Interface mutations in a minibinder against Streptomyces ClpA

Target, the ATP-binding subunit ClpA of the ATP-dependent Clp protease: MQSRTPFSGQAGTAGPAGPSGPGGPAGLDGADAAVRGAGASAVGLSDELTSVIAAARRRAQRDGDRQIDTAHLLHTLLETVPCVAASLEGGPTQVARLLGYLAQRTIGYGLSWYGTVEDSGAVPRMREGGAHWSPTVEAAVARAGERARARGAVLAQGFDLFVAVTDDRECRAVEVLHRAGVDLDSLALRLAAESARLATEVARSQLDDGPVNG

Starting binder: SNPDYFLFMILSKDDDLLEKILEKFFELHEKGELNEESVRKVLEEFKDDLFELFKKKGGDEERFDKSFEVIIDAFTWLFVEGGLPPFFRRR

Predicted complex (target, then binder):
């Protein structure tokens, strides 16, 4: 019988610090943002997505990991982006199982990733997001921006990152989802439906600013 | 409103309480006594502490019992039903 006695010590934790909100429109707000195709920030990050990444970084630091990986992102997406949790067919029980599996990393048990850096083989296409991101995370964030643009948005949301992450079938987040019994093909269908809903919301928001002739 | 997994979410950020609970699971495992019933008994032992944490973090009292049952299910799956046996694996 094999046993493990020690829990890894953790520095005292406050919950994820809420991100400092940007002091003004840091994203691509404004009439011309939806059509920008090039430049340093062709699609900006929403306050929500910025908060997800900041919380994932704090989680990686607490865990003693050198870089943010997609499992850190999945953890914070499940905690802070309601439509991500809602997309899971297994409901609250499935979310709790995912959170429990991910929490084992914090206390030093369980995951085969201990002491390693994520590399799904995904190649970042665009500007790096920072030295603290795994190459897989950098690629996922870039793809989240591409997905937001494709649905007509000017800012990538947490949902866009979740879709980008689940689309990389070799990443750590997908390994966690698979082990928790998530049917990834069924999830893809549910995410497509939510993408359509969000695209409708974007279109409605833009139309609400237009006066009606009459 | 609080999702039904809210208690687990806030517990996962409370390293001291989580560690105490997991130490009890480890003790039961060492005795060959970790099972669905004993997982529930451990969590019931900490129920007052969990309720205080739940309220401190903005939990709605009327949702606590449901959130508590979600935790019991998640820990039973994780440590008894072969989700991941975290006490036994290192790579």
């Amino acid at each position: 019988m094999q046993s493990r006695t020690p829990f890894s010590g953790q520095a005292g934790t406050a919950g994820p610090a809420g991100p400092s909100g940007p002091g003004g429109p840091a994203g691509l707000d404004g009439a011309d943002a939806a059509v920008r195709g090039a430049g340093a920030s062709a699609v900006g990050l929403s306050d929500e997505l910025t908060s997800v990444i900041a919380a994932a970084r704090r989680r990686a630091q607490r865990d003693g990991d050198r870089q943010i990986d997609t499992a850190h992102l999945l953890h914070t997406l499940l905690e802070t982006v309601p439509c991500v949790a809602a997309s899971l067919e297994g409901g609250p029980t499935q979310v709790a199982r995912l959170l429990g599996y991910l929490a084992q990393r914090t206390i030093g048990y369980g995951l085969s990733w201990y002491g390693t850096v994520e590399d799904s083989g995904a190649v970042p296409r665009m500007r790096e997001g920072g030295a603290h991101w795994s190459p897989t995370v950098e690629a996922a964030v870039a793809r989240a921006g591409e997905r937001a643009r494709a649905r007509g948005a000017v800012l990538a949301q947490g949902f866009d990152l979740f879709v980008a992450v689940t689309d990389d079938r070799e990443c750590r987040a997908v390994e966690v989802l698979h082990r928790a019994g998530v049917d990834l093909d069924s999830l893809a269908l549910r995410l497509a439906a939510e993408s359509a809903r969000l695209a409708t919301e974007v279109a409605r928001s833009q139309l609400d600013d237009g006066p009606v002739n009459g | 409103s609080n999702p039904d997994y809210f208690l687990f979410m806030i517990l996962s950020k409370d390293d001291d309480l989580l560690e105490k609970i997991l130490e009890k699971f480890f003790e039961l495992h060492e005795k060959g006594e970790l099972n669905e019933e004993s997982v529930r008994k451990v969590l019931e032992e900490f129920k007052d502490d969990l309720f205080e944490l739940f309220k401190k973090k903005g939990g709605d009292e009327e949702r606590f019992d449901k959130s508590f049952e979600v935790i019991i299910d998640a820990f039973t799956w994780l440590f008894v039903e072969g989700g991941l046996p975290p006490f036994f694996r290192r790579r």

The site was largely helical. Binder helix 1 laid Tyr5, Phe8 and Met9 on a nonpolar patch including target Pro92, Val95 and Leu99, while helix 4 placed Ala74, Trp77 and Leu78 around target Ala96, Arg97 and Tyr101. Binder Lys13 and Asp73 formed salt bridges with target Glu79 and Arg97, respectively. All structures and binding outcomes were computed, not measured. Each mutant was compared with the parent sequence, the best design at that point.

Phe79→Tyr + Arg91→Trp was a predicted winner by a wide margin and became the parent sequence. In helix 4, Phe79 had lacked a stable partner, whereas tyrosine, with its added hydroxyl, hydrogen-bonded to target Gln104. Neither residue at loop position 91 made a lasting contact. The binder shifted, its Pro85 reaching target Tyr109 and its Leu22 leaving target Ile107. The two contributions could not be separated here.

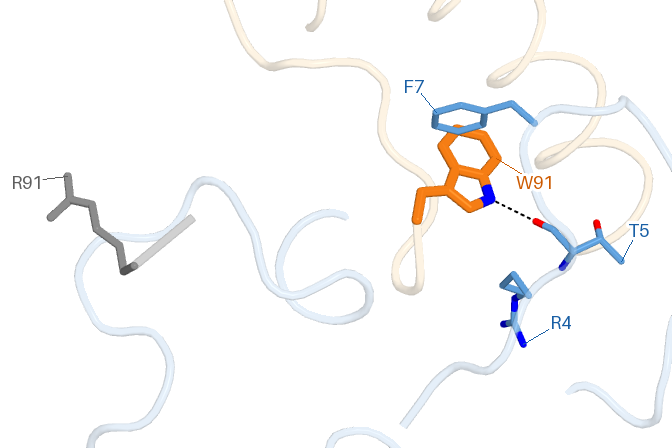
Arg91→Trp near target Arg4, Thr5 and Phe7, with the old binder overlaid on the new pose (old side chain gray, new orange, target residues blue). Throughout, dashed lines are the polar contacts of just the one model drawn; the text counts only contacts that most of the models share.

Introducing Asp73→Val was predicted to weaken binding severely. This helix 4 aspartate had rested against target Thr93 and paired with target Arg97. Valine offers neither charge nor side-chain hydrogen bonds, which may explain why no reliable complex emerged.

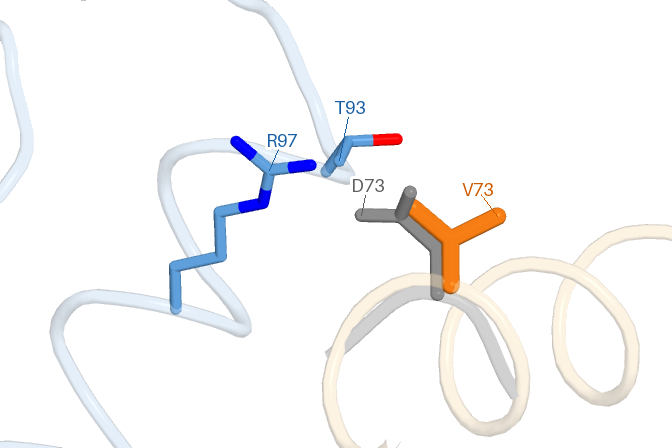
Asp73→Val overlaid on the earlier pose, with target Thr93 and Arg97.

Val70→Met made little difference to modelled complex formation and was not kept. Both hydrophobic side chains reached from helix 4 to target Pro92. The binder moved, exchanging some contacts for others, apparently without net benefit.

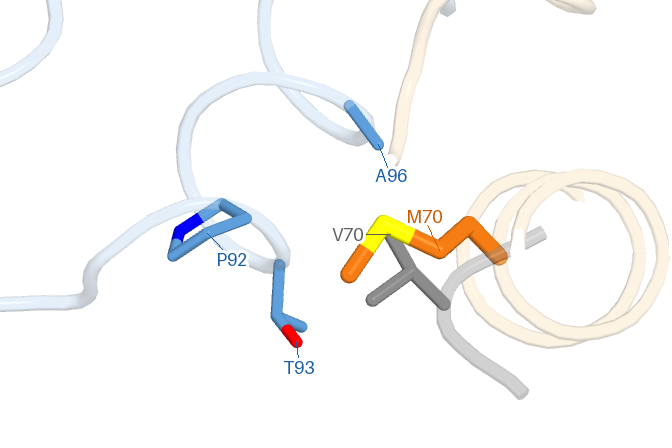
Val70→Met beside target Pro92, Thr93 and Ala96.

For Arg89→Thr, the computed verdict was impairment. The loop arginine had formed a salt bridge with target Asp63, hydrogen-bonded to its backbone and lain against target Thr106. In a shifted pose, threonine only grazed target Gly110, suggesting that length or positive charge mattered.

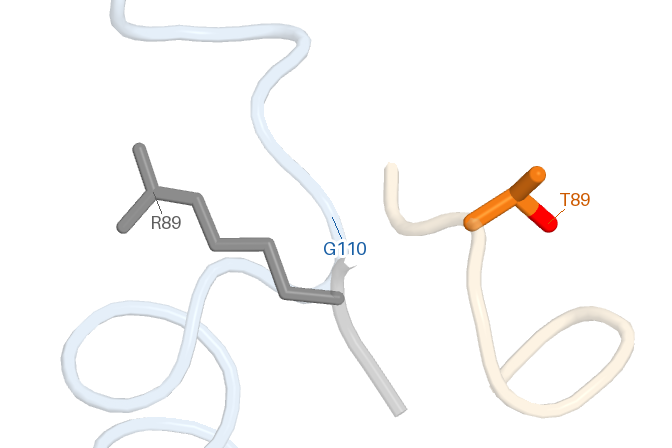
Arg89→Thr near target Gly110, with the old binder overlaid on the new pose.

With Tyr5→Met + Tyr79→Thr, predicted binding went down sharply. Binder Tyr5 had covered target Ala85, Pro92 and Val95, and binder Tyr79 had hydrogen-bonded to target Gln104. The mutant could not be placed reliably. Loss of a broad packing surface, of polar reach, or of both may have been responsible.

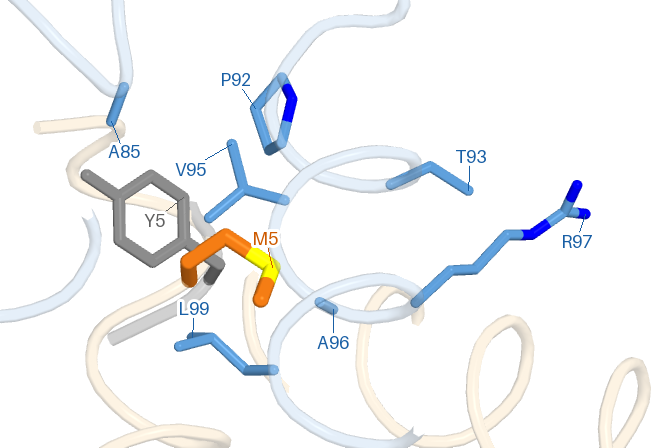
Tyr5→Met overlaid on the earlier pose, with target Ala85, Pro92, Val95 and neighbors.

When the binder carried Leu84→Tyr, its predicted affinity fell. The loop leucine had contacted target Tyr101 and Tyr109. Tyrosine kept the former, met target Gln104 and hydrogen-bonded to the backbone of target Gly110 and Leu111. However, the binder shifted, and its residues 84 and 85 both left target Tyr109, a loss that may have outweighed the new bonds.

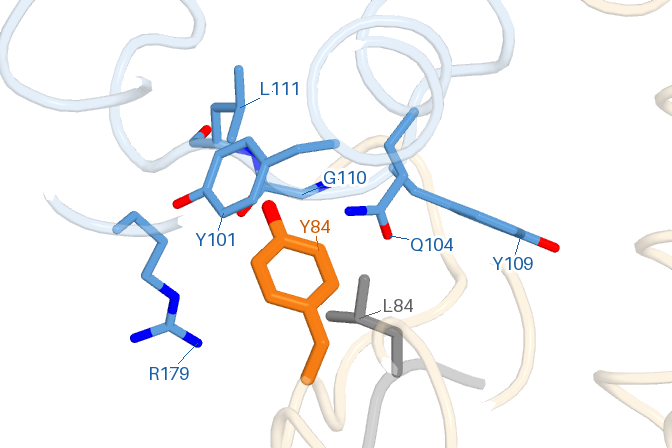
Leu84→Tyr among target Tyr101, Gln104, Tyr109, Gly110 and Leu111.

Phe87→Ile ranked as a strong winner for predicted binding and was carried forward. Phenylalanine in this loop had only brushed target Ile107, whereas isoleucine settled against target Tyr109. The smaller, branched side chain probably fitted better, in an adjusted pose that also brought binder Val70 to target Thr93.

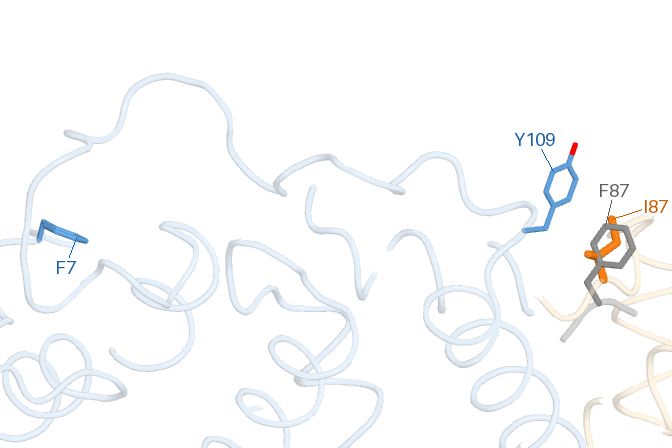
Phe87→Ile with target Phe7 and Tyr109.

Introducing the reversion Trp91→Arg was expected to weaken binding greatly. Neither residue held a persistent target contact, and although binder Met9 lost touch with target Leu99, the contacts did not explain so large an effect.

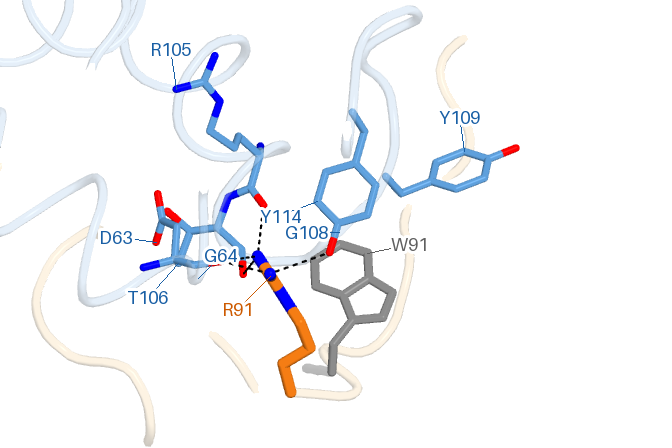
Trp91→Arg near target Asp63, Arg105, Thr106 and Tyr109.

The consequence of Ser12→Leu for modelled complex formation was a gain, and it joined the parent sequence. Serine in helix 1 had not engaged the target consistently, while leucine reached target Leu99 and Ala103, plausibly extending the hydrophobic interface. Binder Tyr5 also gained contact with target Leu99 as binder Phe8 lost it.

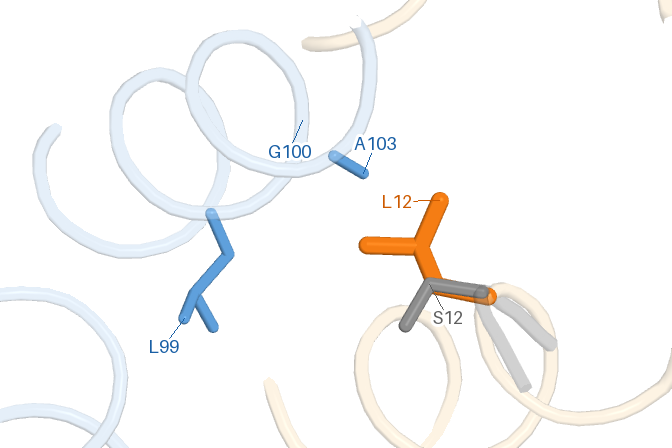
Ser12→Leu beside target Leu99, Gly100 and Ala103.

For Trp91→Arg in this new parent sequence, the computed verdict was essentially no change, and tryptophan stayed. Tryptophan had skimmed target Arg62, whereas arginine hydrogen-bonded to the backbone of target Asp63 and formed a salt bridge with target Asp65. These bonds, absent in the earlier reversion, may have compensated in this background.

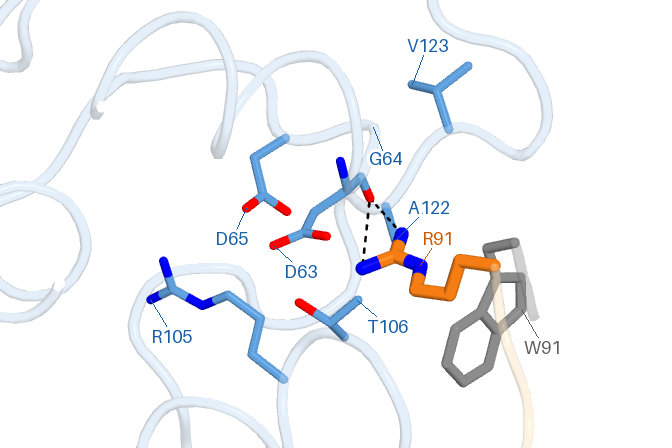
Trp91→Arg near target Asp63, Gly64 and Asp65.

With Asp73→Tyr, predicted binding dropped steeply. The salt bridge to target Arg97 and the contact with target Thr93 disappeared, and tyrosine lay against target Ile107 in an altered pose. Binder Tyr5 also left target Ala96. A bulky, uncharged ring seemingly could not replace the compact polar group.

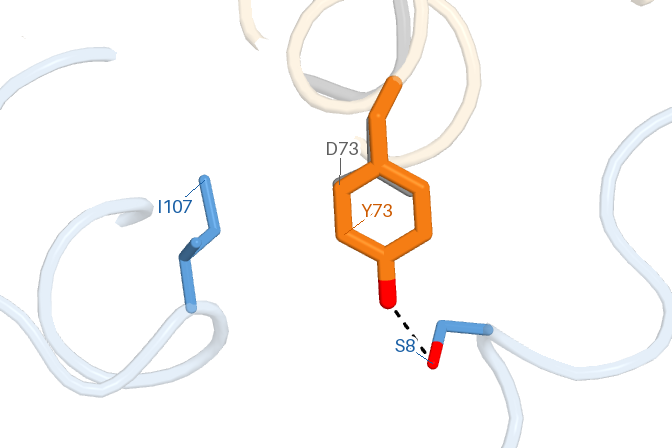
Asp73→Tyr near target Ser8 and Ile107, with the old binder overlaid on the new pose.

When the binder carried Asp73→Asn + Ile87→Leu, its predicted affinity held about steady, and neither mutation was adopted. Asparagine stayed against target Thr93 and replaced the salt bridge to target Arg97 with a hydrogen bond. Leucine leaned on target Tyr109, which isoleucine touched only lightly in this parent sequence. A neutral hydrogen-bond acceptor may therefore suffice at binder position 73, although the mutations could have offset each other.

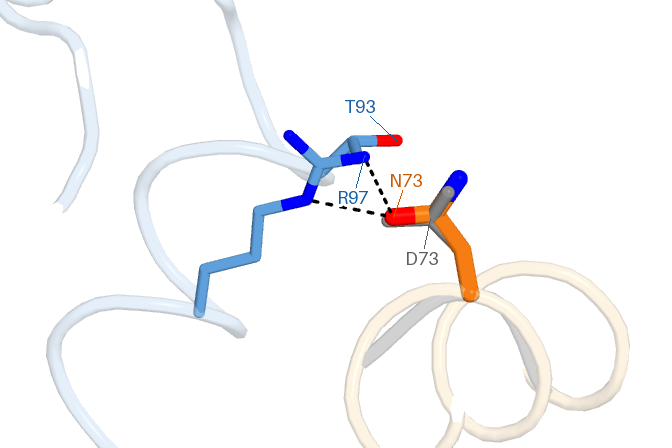
Asp73→Asn with target Thr93 and Arg97.

Arg89→Lys was judged neutral for predicted binding and was not retained. Arginine here had contacted target Tyr109 and shared a backbone hydrogen bond with target Ile107. Lysine kept only a glancing contact with the tyrosine, but binder Phe88 reached target Gly110 and Leu111. That compensation, or the preserved long, positive side chain, might explain why lysine was tolerated where threonine was not.

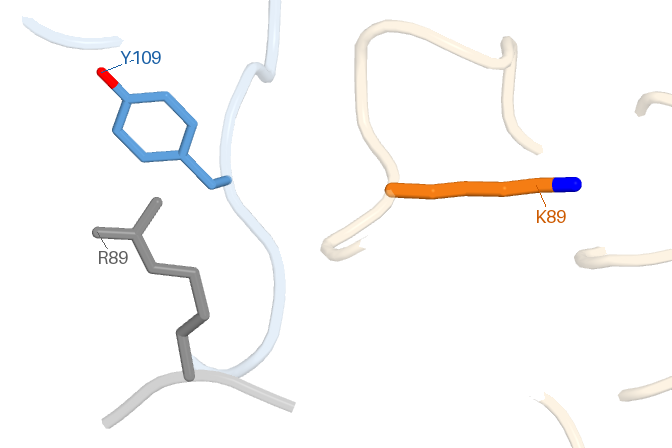
Arg89→Lys near target Tyr109, with the old binder overlaid on the new pose.

Introducing Leu12→Tyr + Asp73→Thr was predicted to weaken binding drastically, and no dependable pose was obtained. Tyrosine may have crowded leucine's place on target Leu99 and Ala103, while threonine removed the charge that paired with target Arg97. Neither mutation could be blamed individually.

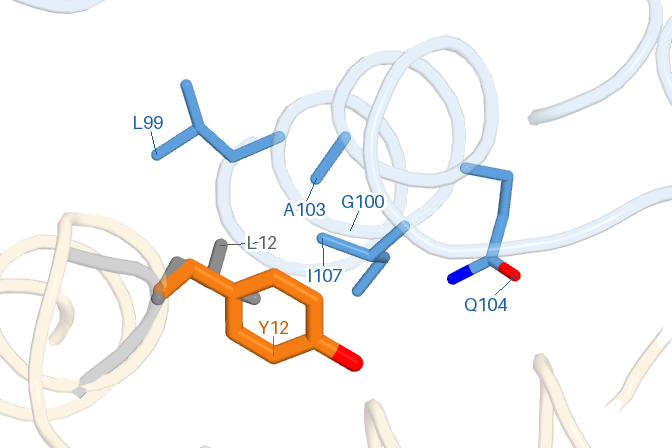
Leu12→Tyr overlaid on the earlier pose, with target Leu99, Ala103 and neighbors.

The consequence of Tyr79→Gly for modelled complex formation was a large loss. Both packing and hydrogen bonding with target Gln104 vanished. Binder Ile87 met that glutamine instead, but binder Tyr5 left target Leu99 and binder Arg89 lost its backbone bond to target Ile107. This supported a role for the tyrosine, although glycine may also have destabilized helix 4.

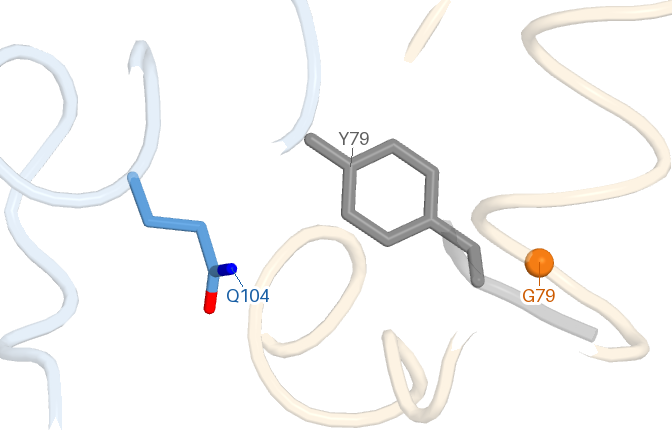
Tyr79→Gly beside target Gln104.

The best design, predicted to bind far better than the starting binder, carried Ser12→Leu + Phe79→Tyr + Phe87→Ile + Arg91→Trp: SNPDYFLFMILLKDDDLLEKILEKFFELHEKGELNEESVRKVLEEFKDDLFELFKKKGGDEERFDKSFEVIIDAFTWLYVEGGLPPIFRRW

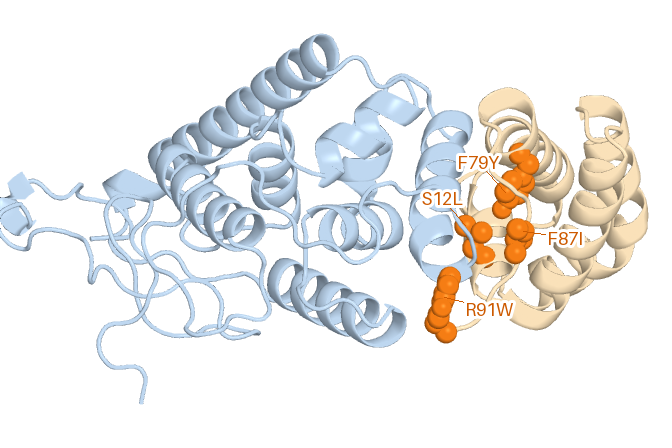
The final complex, with the target pale blue, the binder pale orange and side chains differing from the start as orange spheres.

Overall, the predictions favored hydrophobic coverage of the target from Pro92 to Ala103, supplied by binder Tyr5, Phe8, Met9 and Leu12 in helix 1 and Val70, Ala74, Trp77 and Leu78 in helix 4, though several of these were never varied. They also favored a compact polar partner for target Arg97 at binder position 73 (aspartate, or possibly asparagine) and tyrosine at 79 to reach target Gln104. Binder Lys13 still paired with target Glu79 but was untested.

In the binder's terminal loop, the predictions favored leucine at 84, an aliphatic residue at 87 and a long, basic one at 89, with the loop lying along target Ile107 and Tyr109. Tryptophan was the safer choice at 91, for unclear reasons. Choices to avoid were valine or tyrosine at 73, glycine at 79, threonine at 89 and tyrosine at 84, where extra hydrogen bonds came with weaker predicted binding.